# A nanobody against UPF0235 protein EKK62_07120

The target is UPF0235 protein EKK62_07120, from Actinomycetota.

Target sequence: MSLTLAVHVRPGGRRDAIDGTFDGALAVRVSAPPVDGRANEAVRRLLADAFGVARSAVTIVGGHGARRKRVEIDGDEAGLRARLAELADPAG

Starting nanobody, numbered sequentially along the chain: QVQLQESGGGLVQPGGSLRLSCIASGRISSIYYVGWFRQVPGKERTFVSGIGLDDGITYYVNSVKGRFTISRDRAKNTVYLQMNSLKPEDTAVYYCAANDDETDKRYWGQGTQVTVSS

Folding the sequences together gives this model.
Amino acid sequence: MSLTLAVHVRPGGRRDAIDGTFDGALAVRVSAPPVDGRANEAVRRLLADAFGVARSAVTIVGGHGARRKRVEIDGDEAGLRARLAELADPAG
Amino acid sequence: QVQLQESGGGLVQPGGSLRLSCIASGRISSIYYVGWFRQVPGKERTFVSGIGLDDGITYYVNSVKGRFTISRDRAKNTVYLQMNSLKPEDTAVYYCAANDDETDKRYWGQGTQVTVSS
Repeated sequence: MSLTLAVHVRPGGRRDAIDGTFDGALAVRVSAPPVDGRANEAVRRLLADAFGVARSAVTIVGGHGARRKRVEIDGDEAGLRARLAELADPAG
Repeated sequence: QVQLQESGGGLVQPGGSLRLSCIASGRISSIYYVGWFRQVPGKERTFVSGIGLDDGITYYVNSVKGRFTISRDRAKNTVYLQMNSLKPEDTAVYYCAANDDETDKRYWGQGTQVTVSS
């Protein structure tokens, strides 16, 4: 059981954060440079915290070197999808 | 598809300066980030500095902050690393690398030797 989602990674300001959507992807800000997997690990940590799952449940399955990444999150798909909808529309 | 060429390395005394250049050619429209790395024989490459090509945001490893400055010239597809106040521990082969959104790959230059010795 898993959710697959697109994320778009931007440079972060003061802290790592999820910041709505961009071009159909969940927009995430990370301060780590895109070097030696640092940005990817920051993305995994941020998503794990935001979805309430273990970091090991979050896998980047595509776009390791690109700003647009494909991510797979293991768990109850219906619950994860509901959480995604909340994160994508924080005003709401 | 992306080719990177470094230049500007050489032999310099401690306290001296060098400017490295990294010129990109080929299919470069989707390159979004350029970094400089350095490698001492027998050790892994380590990050030195980088710059986002869209946003201009710069990054530095702590050991070079205040001494090295990364910049870009969009018109020449060139990224520079100005290295001031050079120390013997800066001696290494310096590589530039470019991250590509479209191919999901990092491309590397051939390297340029920087030697800081009295």

All structures and binding changes here are computed predictions rather than experimental observations.

## CDR1 and CDR2 against the target's loops

The first variant pairs I28T in CDR1 with I57W in CDR2. I28 has no steady contact with the target, while I57 rests on target P11. In silico, affinity improves over the start, and this becomes the working design. T28 makes no steady contact either, but W57 lies against target G12 and G13. Glycines leave backbone exposed for a flat ring to cover, so tryptophan is the likelier contributor, though the substitutions are not tested separately.

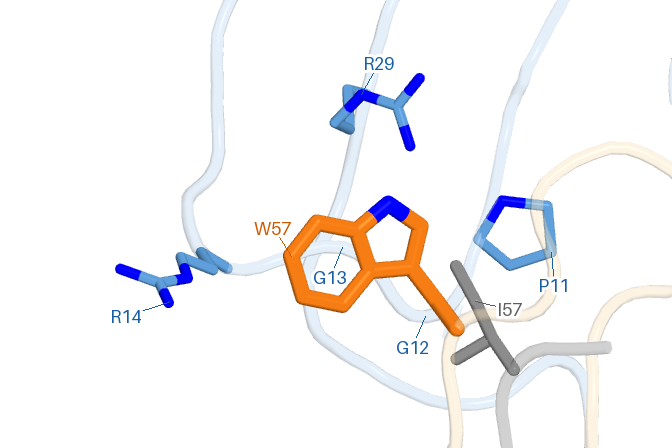
I57W beside target P11, G12 and G13, with the old side chain gray, the new one orange and target residues blue. Each close-up shows one of several predicted models, with close polar atoms joined by dashes; some don't hold up in repeat predictions, and the text doesn't count them.

Y33F removes the hydroxyl from a CDR1 ring that touches target P34. Predicted affinity goes up, and the substitution is kept. F33 reaches both P34 and V35 of the target, a nonpolar patch that probably suits a ring with no polar group to satisfy.

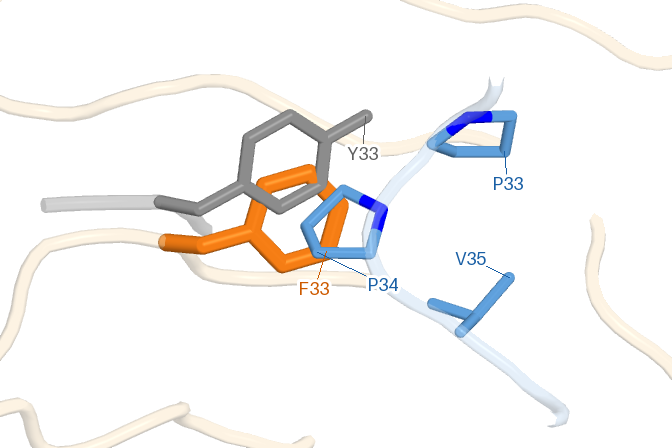
Y33F beside target P33, P34 and V35.

Next come D54E and D55P together. D54 forms a salt bridge with target R67, and D55 leans on target P11. Modelled engagement fades sharply, so both aspartates stay. E54 only grazes R67, and P55 has no lasting partner. Proline may distort the CDR2 turn, or the longer glutamate may fit poorly.

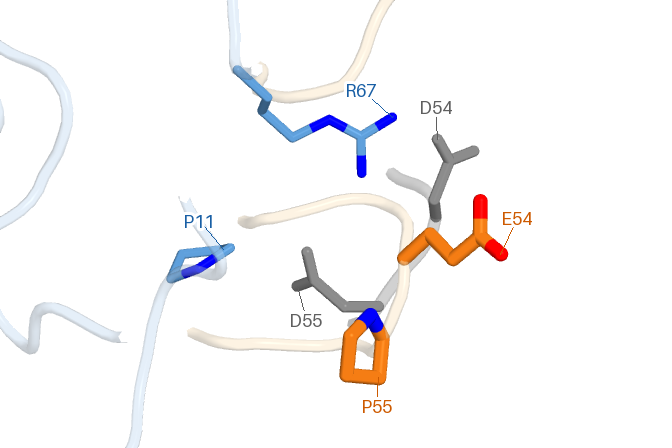
D54E and D55P with target P11 and R67.

Y32F arrives with Y59N. Y32 contacts target P34, G65, A66 and R67 and hydrogen-bonds to the G65 backbone, while Y59 sits on target P33. We'd expect this variant to bind far more weakly than the working design, and it is dropped. It cannot be placed reliably on the target, so I can only suspect the missing hydroxyl at 32, the missing ring at 59, or both.

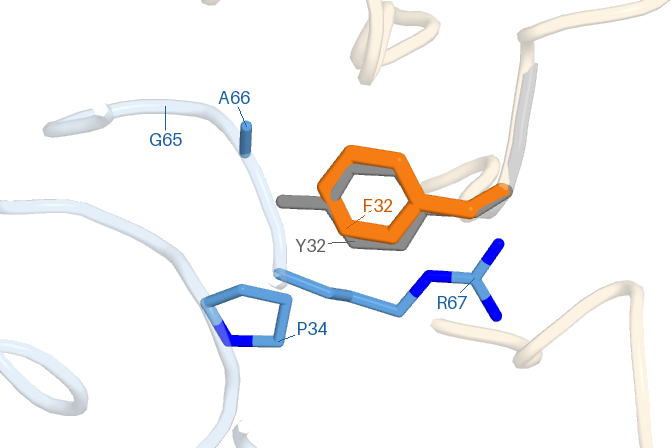
Y32F, laid onto the earlier design's pose, with target P34, G65, A66 and R67.

D55G with Y59I changes the residues touching target P11 and P33, respectively. The model suggests that the pair leaves affinity much lower, and neither is kept. I59 still meets P33 and binder W57 gains contacts, but G55 loses P11. A looser turn or a smaller surface at 59 could be responsible.

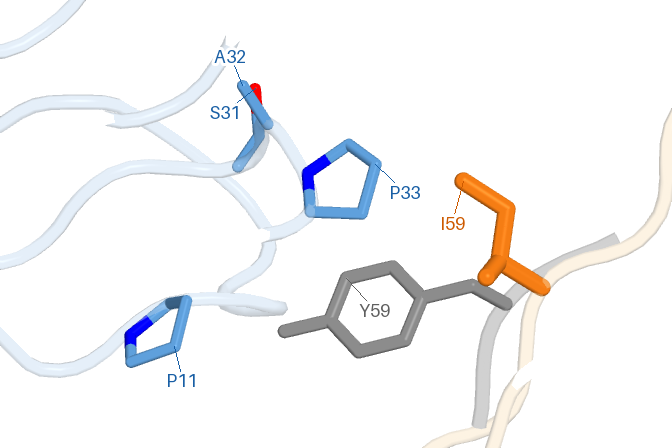
Y59I with target P11, S31, A32 and P33.

D55E alone lengthens the acid beside target P11. Its predicted effect on binding is about nil, and D55 stays. E55 trades that contact for a salt bridge with target R29, perhaps an even exchange once the cost of ordering a longer side chain is paid.

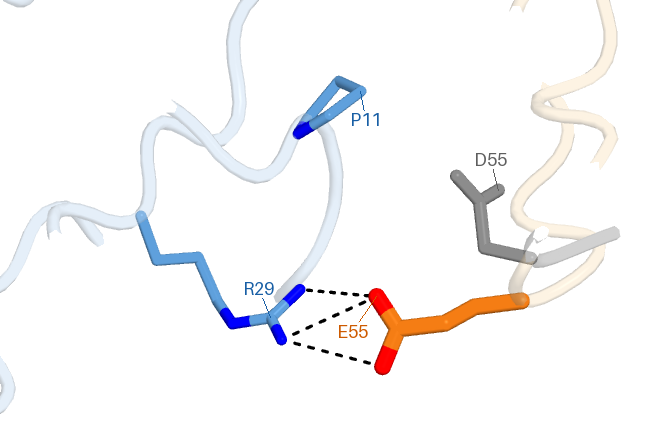
D55E with target P11 and R29.

## The edge of CDR3

D100E extends a binder residue that just brushes target G65. Computed affinity falls far below the working design's, so D100 remains. E100 makes only glancing contact with target G65 and A66, which does not explain the loss. The aspartate may help shape CDR3, whose D101 and D104 hold this target loop.

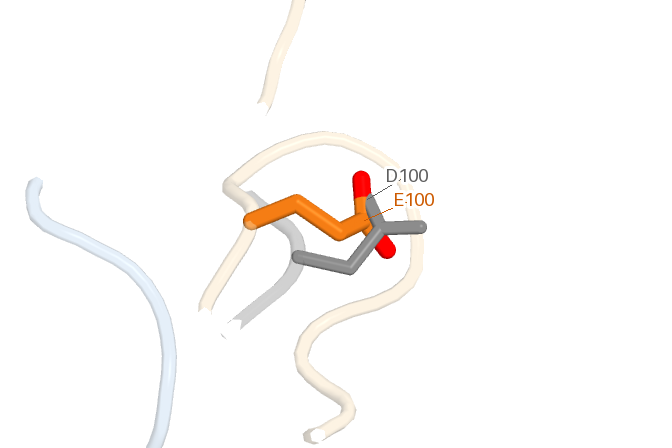
D100E, with no target residue close enough to be drawn.

## Around the target's paired prolines

Y59W enlarges the ring resting on target P33. The affinity prediction moves up, and W59 joins the working design. It touches target P11, G12, A32, P33 and P34 and hydrogen-bonds to the S31 backbone, while binder D55 gains a salt bridge with target R29. The indole seems broad enough to span two target loops while offering a hydrogen-bond donor.

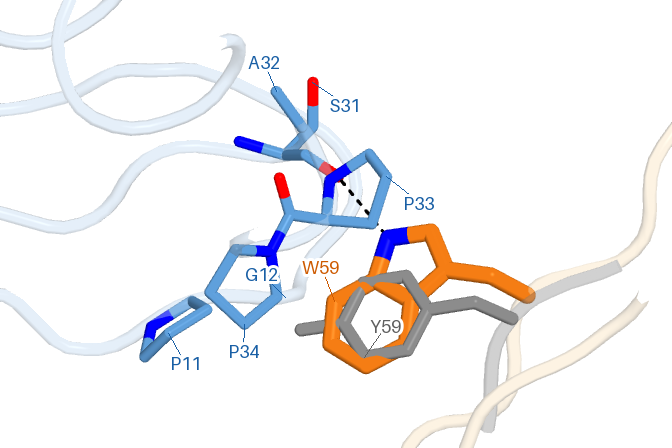
Y59W among target P11, G12, S31, A32, P33 and P34.

F33T puts a small polar residue in place of the ring covering target P34 and V35. Predicted engagement drops steeply, and F33 is retained. Threonine touches P34 but misses V35. Tyrosine had also lost V35 just before it was replaced, so covering both residues with nonpolar surface appears to matter.

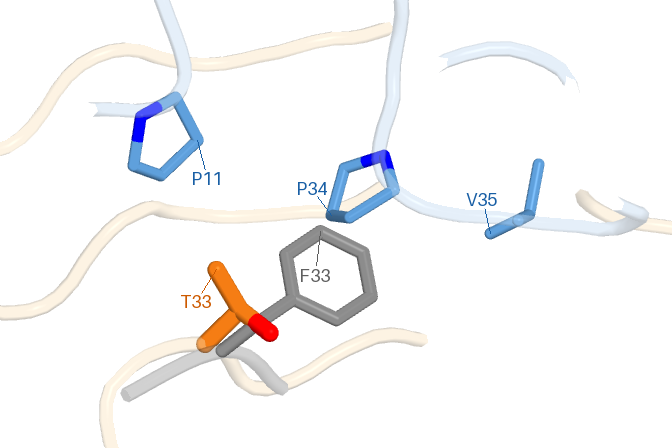
F33T with target P11, P34 and V35.

W59K swaps the indole spanning the target's P11 and P33 loops for a flexible cation. Here we'd expect weaker binding than the working design's, and the variant is set aside. K59 touches target G12 and hydrogen-bonds to the G13 and S31 backbones, but leaves the prolines. Those bonds and some new contacts from binder W57 apparently cannot replace the ring's packing.

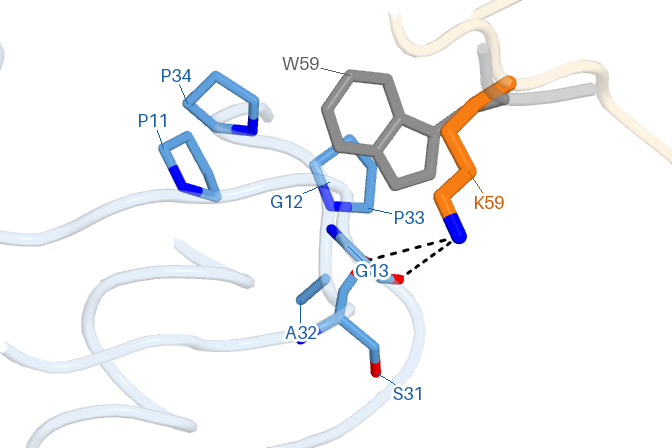
W59K with target P11, G12, G13, S31, P33 and P34.

In CDR3, R106Y replaces an arginine that hydrogen-bonds to the backbone of target P34 and lies against V35. The model puts affinity lower than before, so R106 stays. Y106 keeps both contacts and adds a bond to the V35 backbone, but binder D104 loses its packing against target G65 and its bond to A66. The local gain may come at the expense of the rest of CDR3.

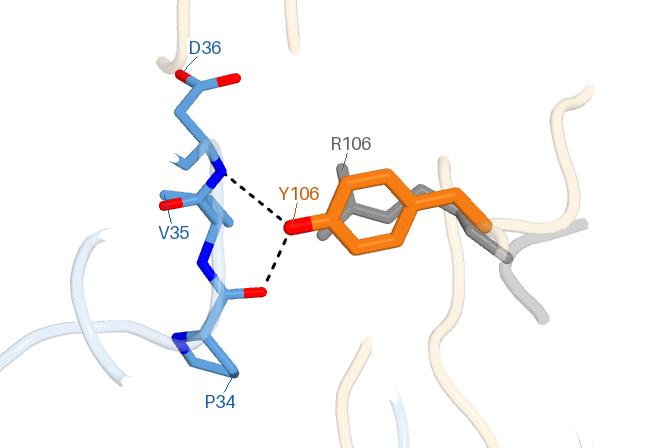
R106Y beside target P34, V35 and D36.

## Beside target R67

D54G removes the side chain that now forms salt bridges with target R10 and R67. The computed effect on binding is roughly neutral, and the working design is unchanged. G54 has no stable contact, which suggests that these bridges yield little net energy, as is common where water competes. It also shifts suspicion toward proline in the earlier D54E and D55P pair.

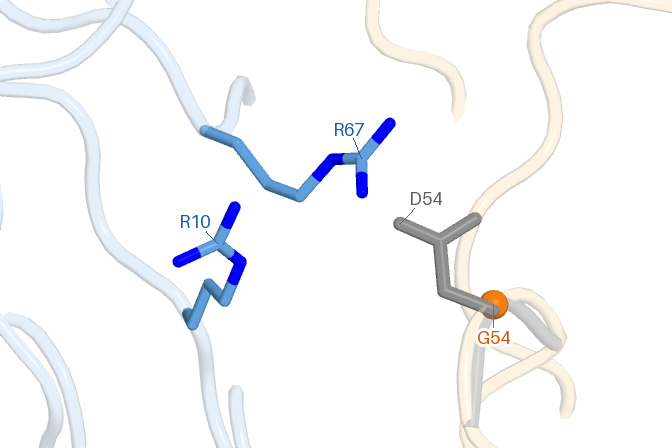
D54G with target R10 and R67.

Y32D puts a short acid where the ring contacts target P34 and R67 and bonds to the G65 backbone. In silico, affinity declines greatly, and Y32 stays. No trustworthy pose emerges to show new contacts. Both variants lacking this tyrosine share that problem, consistent with a need for its combination of ring and hydroxyl.

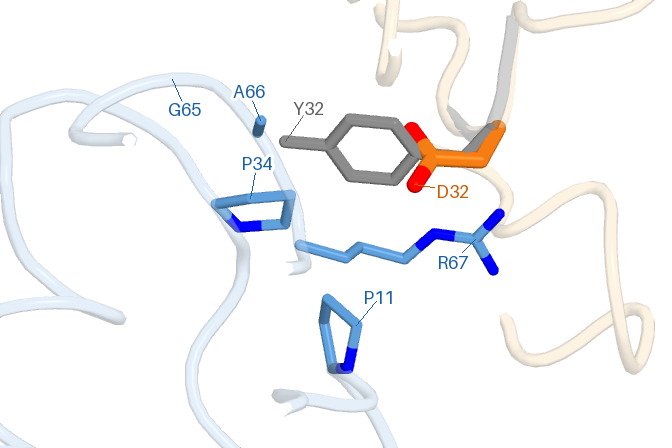
Y32D, laid onto the earlier design's pose, with target P34, G65, A66 and R67.

## CDR2 along the target's P11 loop

W57T shrinks the side chain covering target G12 and G13. Predicted affinity goes down, so W57 is kept. T57 merely skims target P11, leaving the glycines. This single substitution supports the idea that a broad ring is useful against their backbone.

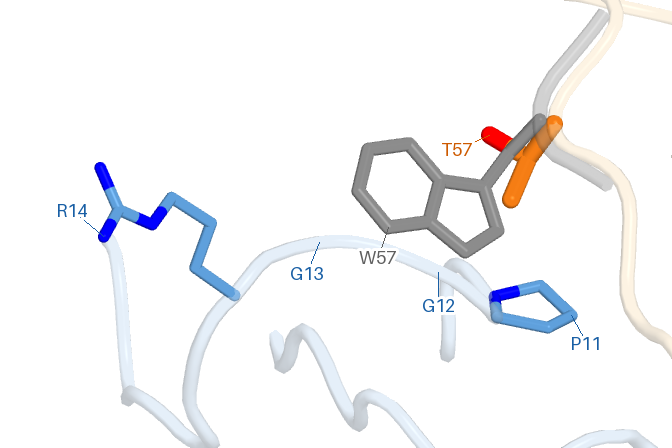
W57T with target P11, G12, G13 and R14.

W59L keeps a hydrophobic residue where the indole meets the target's prolines and S31 backbone. Modelled engagement weakens drastically, and leucine is not adopted. The complex has no dependable predicted arrangement, but greasiness alone seems insufficient, since leucine offers neither a flat face nor a side-chain donor.

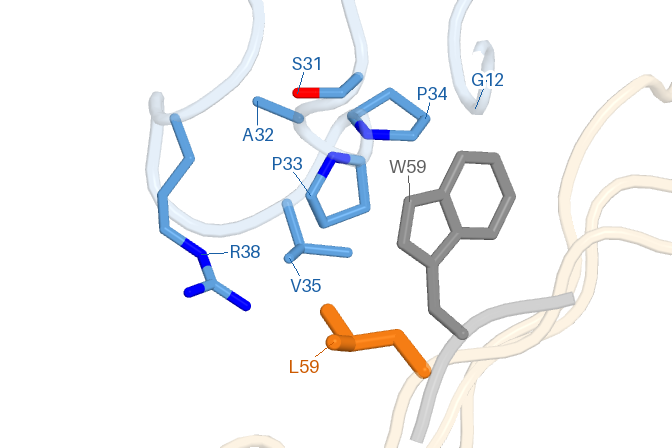
W59L, laid onto the earlier design's pose, with target G12, S31, A32, P33 and P34.

D54S and W57T together alter the acid paired with target R10 and R67 and the ring over target G12 and G13. Binding is expected to be weaker than the working design's, and neither is carried forward. S54 scarcely reaches R67, T57 settles on target P11, and binder W59 loses G12. Since W57T alone gives a comparable result and D54G is tolerated, the missing ring is the likelier cause.

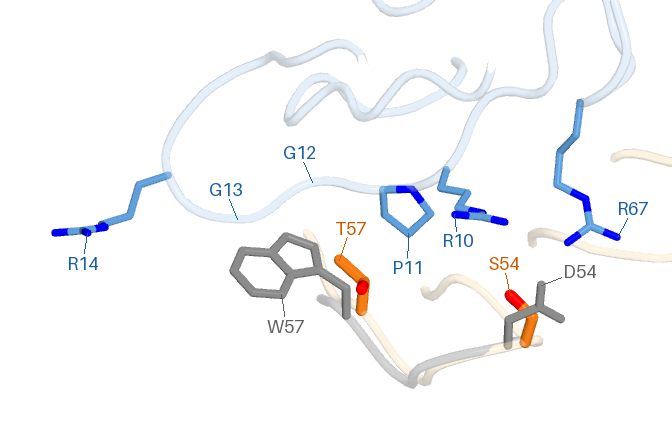
W57T and D54S with target R10, P11, G12, G13 and R67.

## The whole interface

The best design carries I28T, Y33F, I57W and Y59W. Its interface is confidently modelled, and it is predicted to bind far better than the start.

Final sequence: QVQLQESGGGLVQPGGSLRLSCIASGRTSSIYFVGWFRQVPGKERTFVSGIGLDDGWTWYVNSVKGRFTISRDRAKNTVYLQMNSLKPEDTAVYYCAANDDETDKRYWGQGTQVTVSS

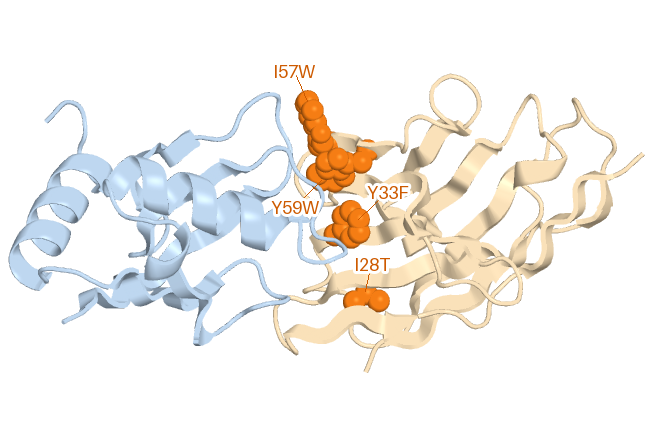
The final complex, with the target pale blue, the binder pale orange and side chains that differ from the start as orange spheres.

The predictions favor aromatic faces against this target's proline- and glycine-rich loops. On the binder, that means tryptophan at 59 to span two loops and bond to target S31, tryptophan at 57 over the glycines, phenylalanine at 33 on target P34 and V35, and tyrosine at 32 reaching the target's G65 backbone.

They also favor the original CDR3, including D100 and R106. Binder N99, D101 and D104 bond to target backbone, and framework F37 and F47 meet target V35, although none of these five is varied. The salt bridges from position 54 look dispensable, and T28 has no demonstrated role. The modelled results argue against shrinking the interface rings, trading them for charge, or accepting an extra hydrogen bond that costs neighboring residues their contacts.